Designing a minibinder for the GSKIP domain-containing protein of Sparassis crispa

The binder covers a patch formed by one target helix and its neighbouring loops, where several phenylalanines lie among polar and charged side chains.

Target sequence: MASDPPDGEFLPFVYSELTNALREQEAFGIKNAAITHFSSFEAVAHVVLLEGRTVVVSLTSRGYTLGVEPERDDPDAAEPFGTTFESIEALLQCVSPMYLAARQAALSSKLGLLS

Starting design, 94 residues: SEEEKRREMESLRRFFRRFREWVMERLEANPGNPRVARELYQSVNSFYDLELRKNPYVSRRLLREFERKSREVKKNPTREGVEELLDEIWRILQ

Folding the sequences together gives this model.
Amino acid sequence: MASDPPDGEFLPFVYSELTNALREQEAFGIKNAAITHFSSFEAVAHVVLLEGRTVVVSLTSRGYTLGVEPERDDPDAAEPFGTTFESIEALLQCVSPMYLAARQAALSSKLGLLS
Amino acid sequence: SEEEKRREMESLRRFFRRFREWVMERLEANPGNPRVARELYQSVNSFYDLELRKNPYVSRRLLREFERKSREVKKNPTREGVEELLDEIWRILQ
């Protein structure tokens, strides 16, 4: 659906892939996200978590990597910076307790409807 | 190490499968468009340059075969030529 008004630029695979992955999460799992830069095989986004804080996520051939946060409100939290995840879902489950809760609630609701 | 090789190659295979799907979808959406074929050729060749050309875990013979075919496809990129390069990369990643 989203129209791409290219000014002669050919948007690379990683841009499309990261965009699609983050859009799938906006229904219930994150507040918003924006891609901040990209190259042929790296795309980087700033993702605003349900908790209200922003994390940096990059996509490369290695997977989804958690970057350094601009600001932290919980200095005791162990963050797996530099860790690479196979999916955006795995990354979000690791860093966002509210994401995990929202996902579990959505799954429980769907199972209740099927029973 | 052998474990590091396995992890790196599995990651590249996962990434490449998605990349290949993306390339094929664009080729199918733009049949016969030489500009699209050339742009996709450049993307495929860039993947090779970035991830495979200096990769210590892959066959040098297969890399040379890719490079030979890539030079031929570069002269006149077509859907079929780009598909052949994708097949060559998949062979390299095995």

At the start, binder helix 1 runs from target R62 and E86, across target F13, to target F10. Helix 2 meets target F10, F41 and S61. Below, residues belong to the binder unless marked as the target's.

All structures and outcomes are computed rather than measured, with each effect judged by comparing predicted interfaces. Each candidate is compared with the parent, the best design so far, and its changes are carried forward only if it ranks better.

1. Q: What does E39Q do?

A: The candidate ranks level with the parent. On helix 2, glutamine rests against target F10 as glutamate does, so this contact seems not to need a charge.

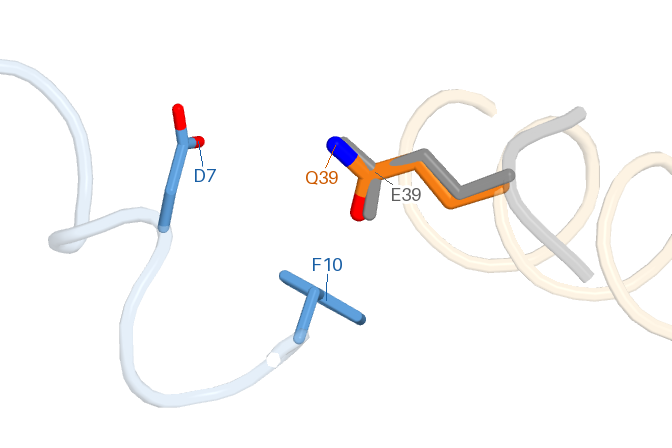
E39Q beside target D7 and F10, with the old side chain gray, the new one orange and target residues blue. Here and below, any dashes link polar atoms that lie close in one sampled model; only those that persist from model to model count as bonds in the text.

2. Q: How does S43P fare?

A: Predicted binding is about the same. Serine only grazes target F10 and F41, and proline grazes just the latter. Proline often disrupts helices, but no cost shows here in helix 2.

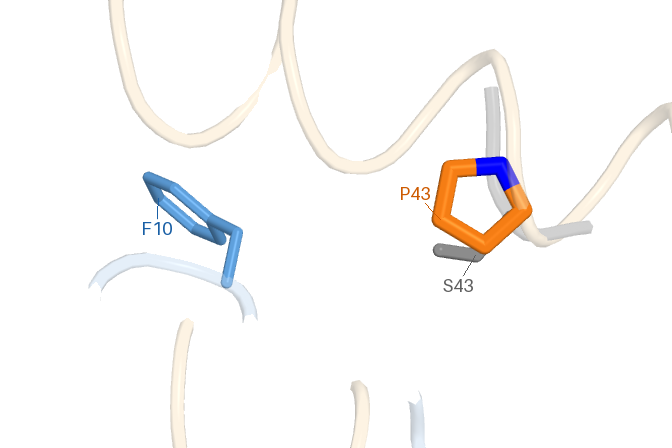
S43P beside target F10.

3. Q: What follows from F47Y?

A: It ranks worse. Either ring reaches from helix 2 to target F41. Elsewhere, S11 loses its hydrogen bond to the backbone of target S61, while S46 and E51 gain contacts. The added hydroxyl may suit this nonpolar spot poorly.

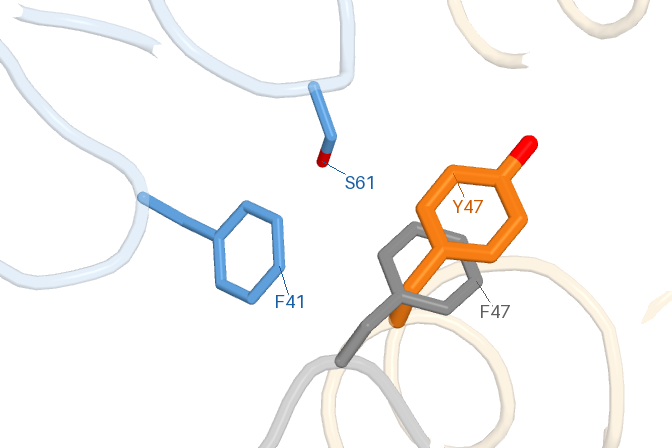
F47Y with target F41 and S61.

4. Q: What about R14M + R26K + E51D?

A: The candidate is predicted to bind far more weakly. On helix 1, M14 loses target E86 and K26 loses target F10. The shorter D51 still hydrogen-bonds to target S61 but no longer nestles against it, and F15 and F19 lose target F41. No single change can be blamed.

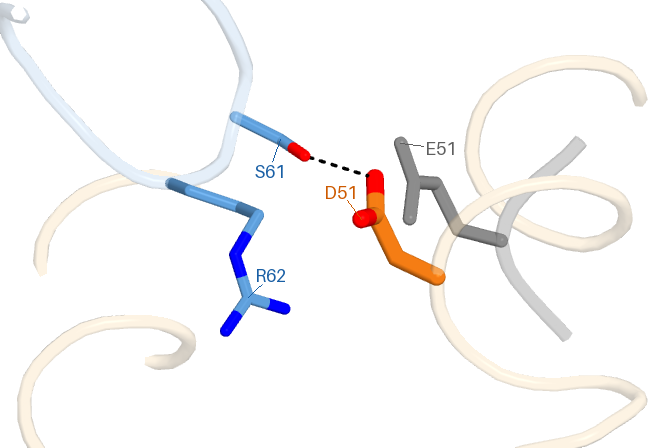
E51D with target S61 and R62.

5. Q: How does E88R compare?

A: The ranking holds steady. Neither side chain at this helix 4 position makes lasting contact with the target, and a new salt bridge from R35 to target E9 brings no evident benefit.

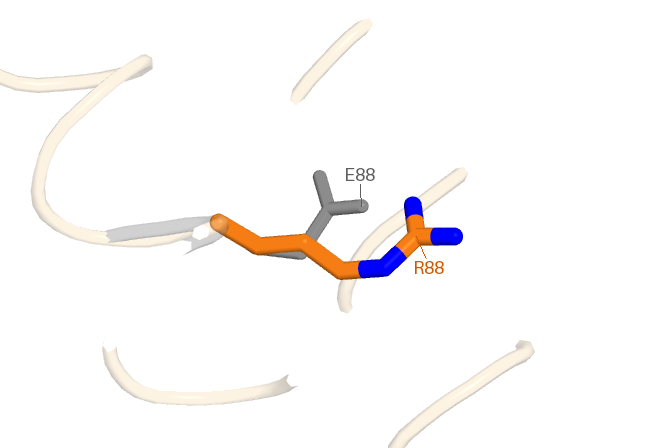
E88R, with no target residue near enough to draw.

6. Q: What happens with F19M + W22Y + E39H?

A: It ranks far worse, and the binder cannot be placed reliably. In the parent, F19 and W22 on helix 1 together cover target P12, F13 and F41, while E39 meets target F10. Thinning that aromatic cover may be responsible, though the changes are not separated.

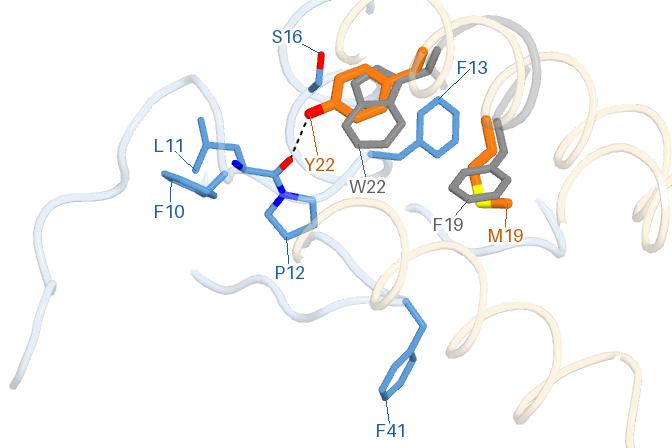
W22Y and F19M with target residues including P12, F13 and F41.

7. Q: What does R20E + E39L + V82I do?

A: Predicted binding is essentially unchanged. Positions 20 and 82 stay off the interface, and leucine leans on target F10 just as glutamate and glutamine do.

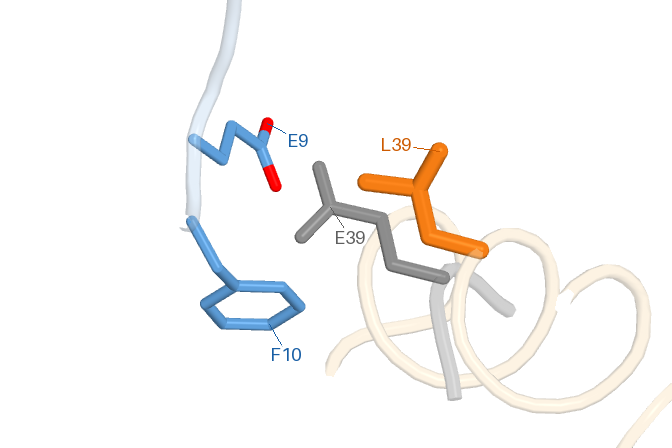
E39L beside target E9 and F10.

8. Q: How does F19Y fare?

A: It is predicted to bind more tightly and becomes the parent. Tyrosine keeps the ring against target F13 and F41. R26 gains a hydrogen bond to the backbone of target E9, while S11 trades its bonds to the backbone of target S61 and R62 for packing against the latter. The hydroxyl has no evident partner, so the benefit may be indirect.

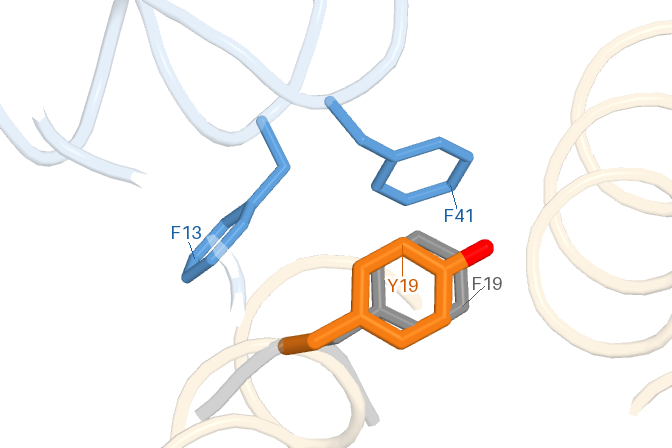
F19Y with target F13 and F41.

9. Q: What follows from R14G?

A: The candidate ranks worse. Arginine lies against target E86 and forms a salt bridge with it, whereas glycine does neither. R26 also loses its bond to target E9. The missing charge pair is a likely cause, and glycine may loosen helix 1.

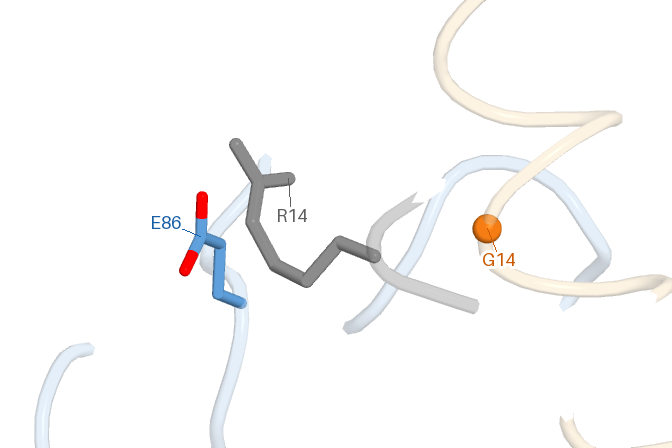
R14G beside target E86.

10. Q: What about S11A + E39Q + S46D?

A: It ranks better, and all three changes carry forward. A11 still meets target R62, Q39 still meets target F10, and D46 only brushes target S40 and F41. These contacts do not explain the gain, although alanine may steady helix 1.

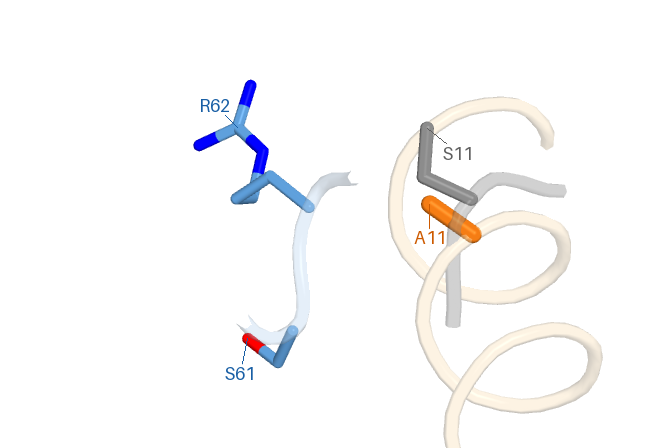
S11A with target S61 and R62.

11. Q: How does F15Y + R26Y compare?

A: Predicted binding is far weaker. Y26 reaches target F10, where the parent's arginine only skims target S16. Y15 keeps target F13, V14, T60 and S61 but loses target F41, as do Y19 and F47, and A11 leaves target R62. A hydroxyl in this enclosed helix 1 site may push the surfaces apart.

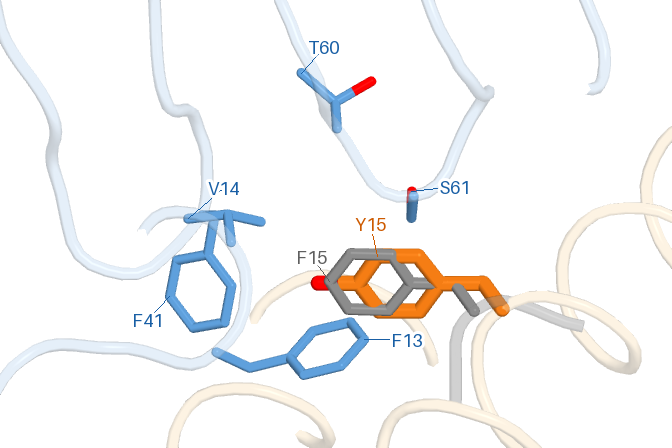
F15Y among target F13, V14, F41, T60 and S61.

12. Q: What happens with Q39N + E51I?

A: The candidate is predicted to bind more tightly and is the new parent. N39 exchanges contact with target F10 for a hydrogen bond to the backbone of target G8. I51 gives up the hydrogen bond to target S61 but stays against it and reaches target F41, which L50 releases. Either the backbone bond or the new nonpolar contact could account for the gain.

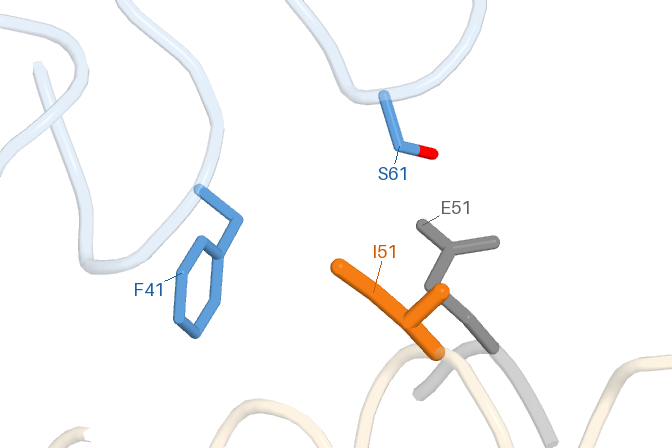
E51I with target F41 and S61.

13. Q: What does R18Q + F47L do?

A: It ranks worse. On helix 1, Q18 stays against target F13 but, being neutral, loses the salt bridge to target E17. L47 still touches target F41, while N39 loses its bond to target G8. The lost charge and the lost ring are both plausible causes.

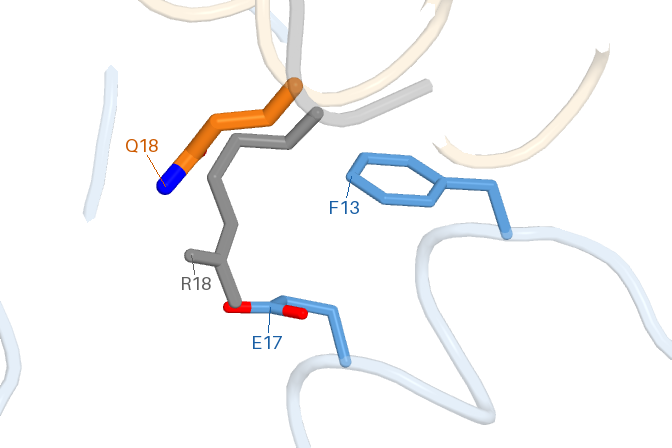
R18Q with target F13 and E17.

14. Q: How does V36R + N39R + S43W fare?

A: It is predicted to bind more weakly. Along helix 2, R36 swaps target F10 for a salt bridge to target E9, and R39 loses the bond to target G8. W43 now lies on target F10, but W22, R26 and L40 all lose that ring, suggesting that the bulky tryptophan displaces them.

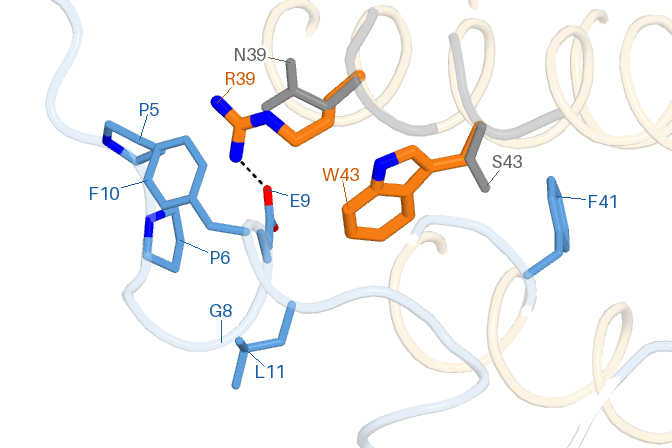
N39R and S43W with target residues including G8, E9, F10 and F41.

15. Q: What follows from F47W?

A: The candidate ranks far worse. Tryptophan loses target F41 and merely grazes target S61. F15, Y19 and I51 also part from target F41, although D46 and L50 pick it up. The larger ring probably cannot fit this cluster.

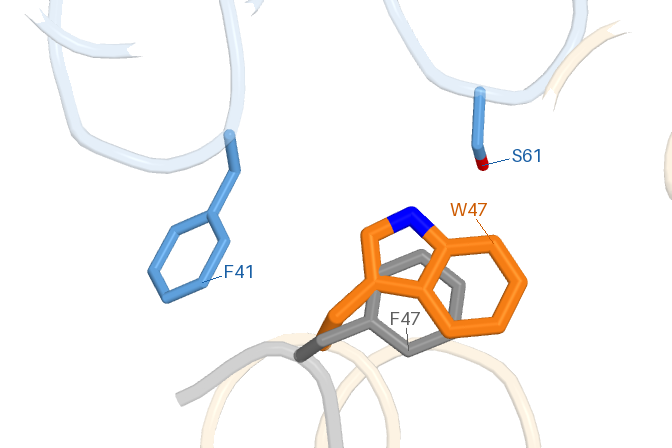
F47W with target F41 and S61.

16. Q: What about F15E?

A: It ranks far worse, and the modelled placement of the binder becomes uncertain. The parent's phenylalanine sits among target F13, V14, F41, T60 and S61. Glutamate removes that ring and would probably bury a charge in largely nonpolar surroundings.

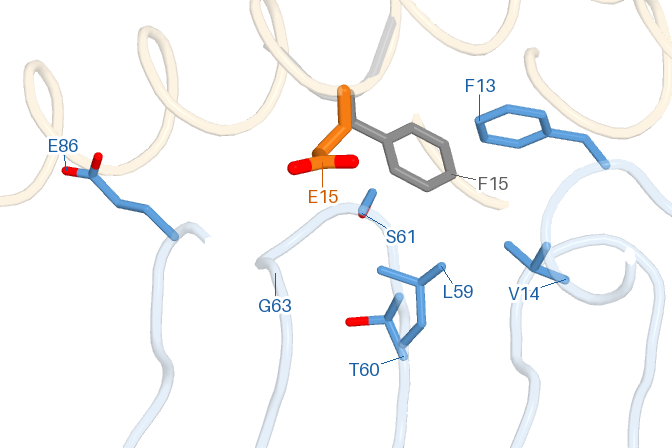
F15E laid onto the parent's pose, with target residues including F13, V14, T60 and S61.

17. Q: How does R18W + N39Q + I51Y compare?

A: Predicted binding is weaker. W18 spreads over target F13, E17, L59 and Y64, but a hydrogen bond replaces the salt bridge to target E17. Q39 leaves target G8 for target F10, Y51 keeps isoleucine's partners, and R14 stops resting on target E86. The broader contact apparently does not repay these losses.

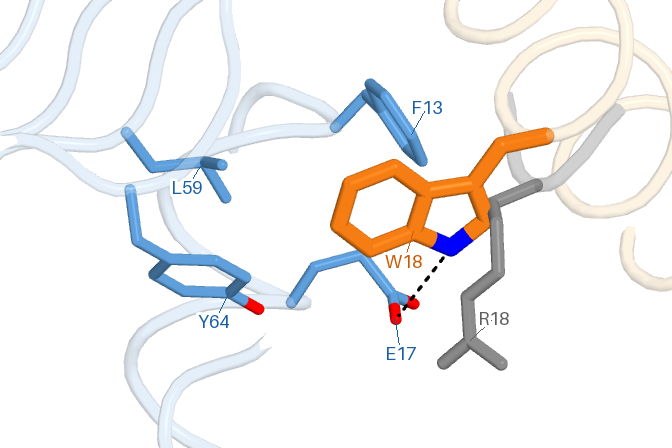
R18W with target F13, E17, L59 and Y64.

18. Q: What happens with Y19F + W22Y?

A: It ranks about the same, so the parent stays. F19 retains target F13 and F41. Y22 leaves target F10, keeps target F13, adds target P12 and S16, and hydrogen-bonds to the backbone of target L11. These additions may offset the reversal of F19Y.

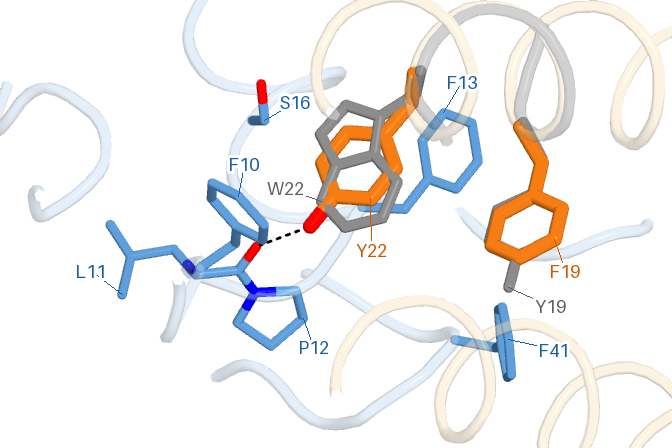
W22Y and Y19F with target F10, L11, P12, F13, S16 and F41.

19. Q: What does F15M + R18Q + R26T do?

A: The candidate is predicted to bind far more weakly. M15 no longer reaches target V14 or T60, Q18 loses the salt bridge to target E17, and T26 falls short of target F10. N39 also loses its bond to target G8. The cost may be spread across all three changes.

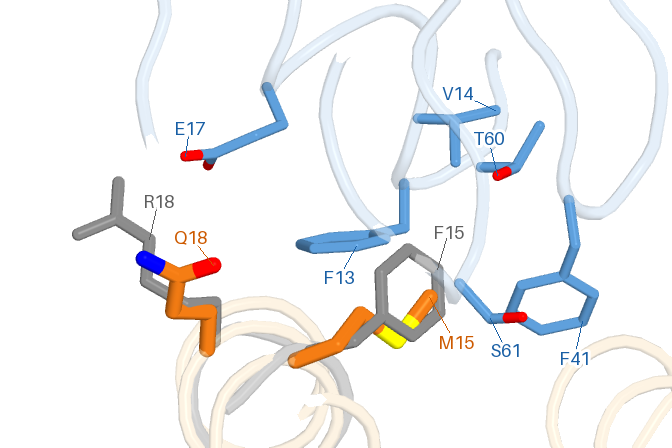
F15M and R18Q with target F13, V14, E17, F41, T60 and S61.

The best design overall is candidate 12, which carries S11A + F19Y + E39N + S46D + E51I and ranks far better than the start, with a confidently predicted interface.

Final design: SEEEKRREMEALRRFFRRYREWVMERLEANPGNPRVARNLYQSVNDFYDLILRKNPYVSRRLLREFERKSREVKKNPTREGVEELLDEIWRILQ

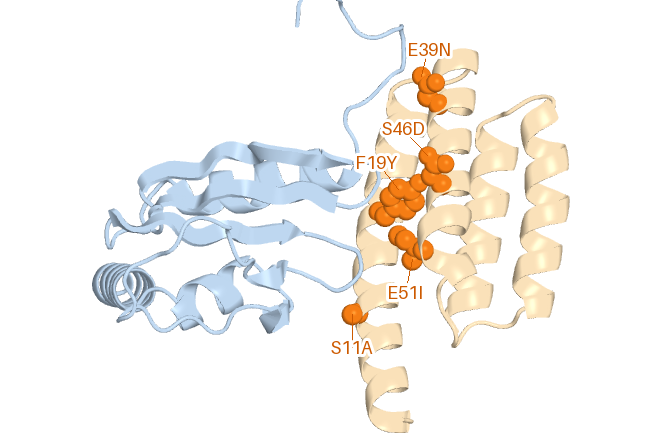
The final complex, with the target pale blue, the binder pale orange and side chains that differ from the start as orange spheres.

What this target wants, according to the predictions, is closely fitted nonpolar cover for its F13 and F41. They favor phenylalanine at binder positions 15 and 47 and tyrosine at 19, with isoleucine at 51 favored together with asparagine at 39, which bonds to the backbone of target G8. W22, R26, V36 and L40 cover target F10.

Around that core, the predictions favor arginines at 14 and 18, facing target E86 and E17, though only R14 is tested alone. E8 and the small A11 meet target R62.

They disfavor a charge at 15, and candidates with tyrosine or methionine there also rank far worse. Avoid enlarging F47, crowding target F10, or trading the salt bridges at 14 and 18 for wider contact.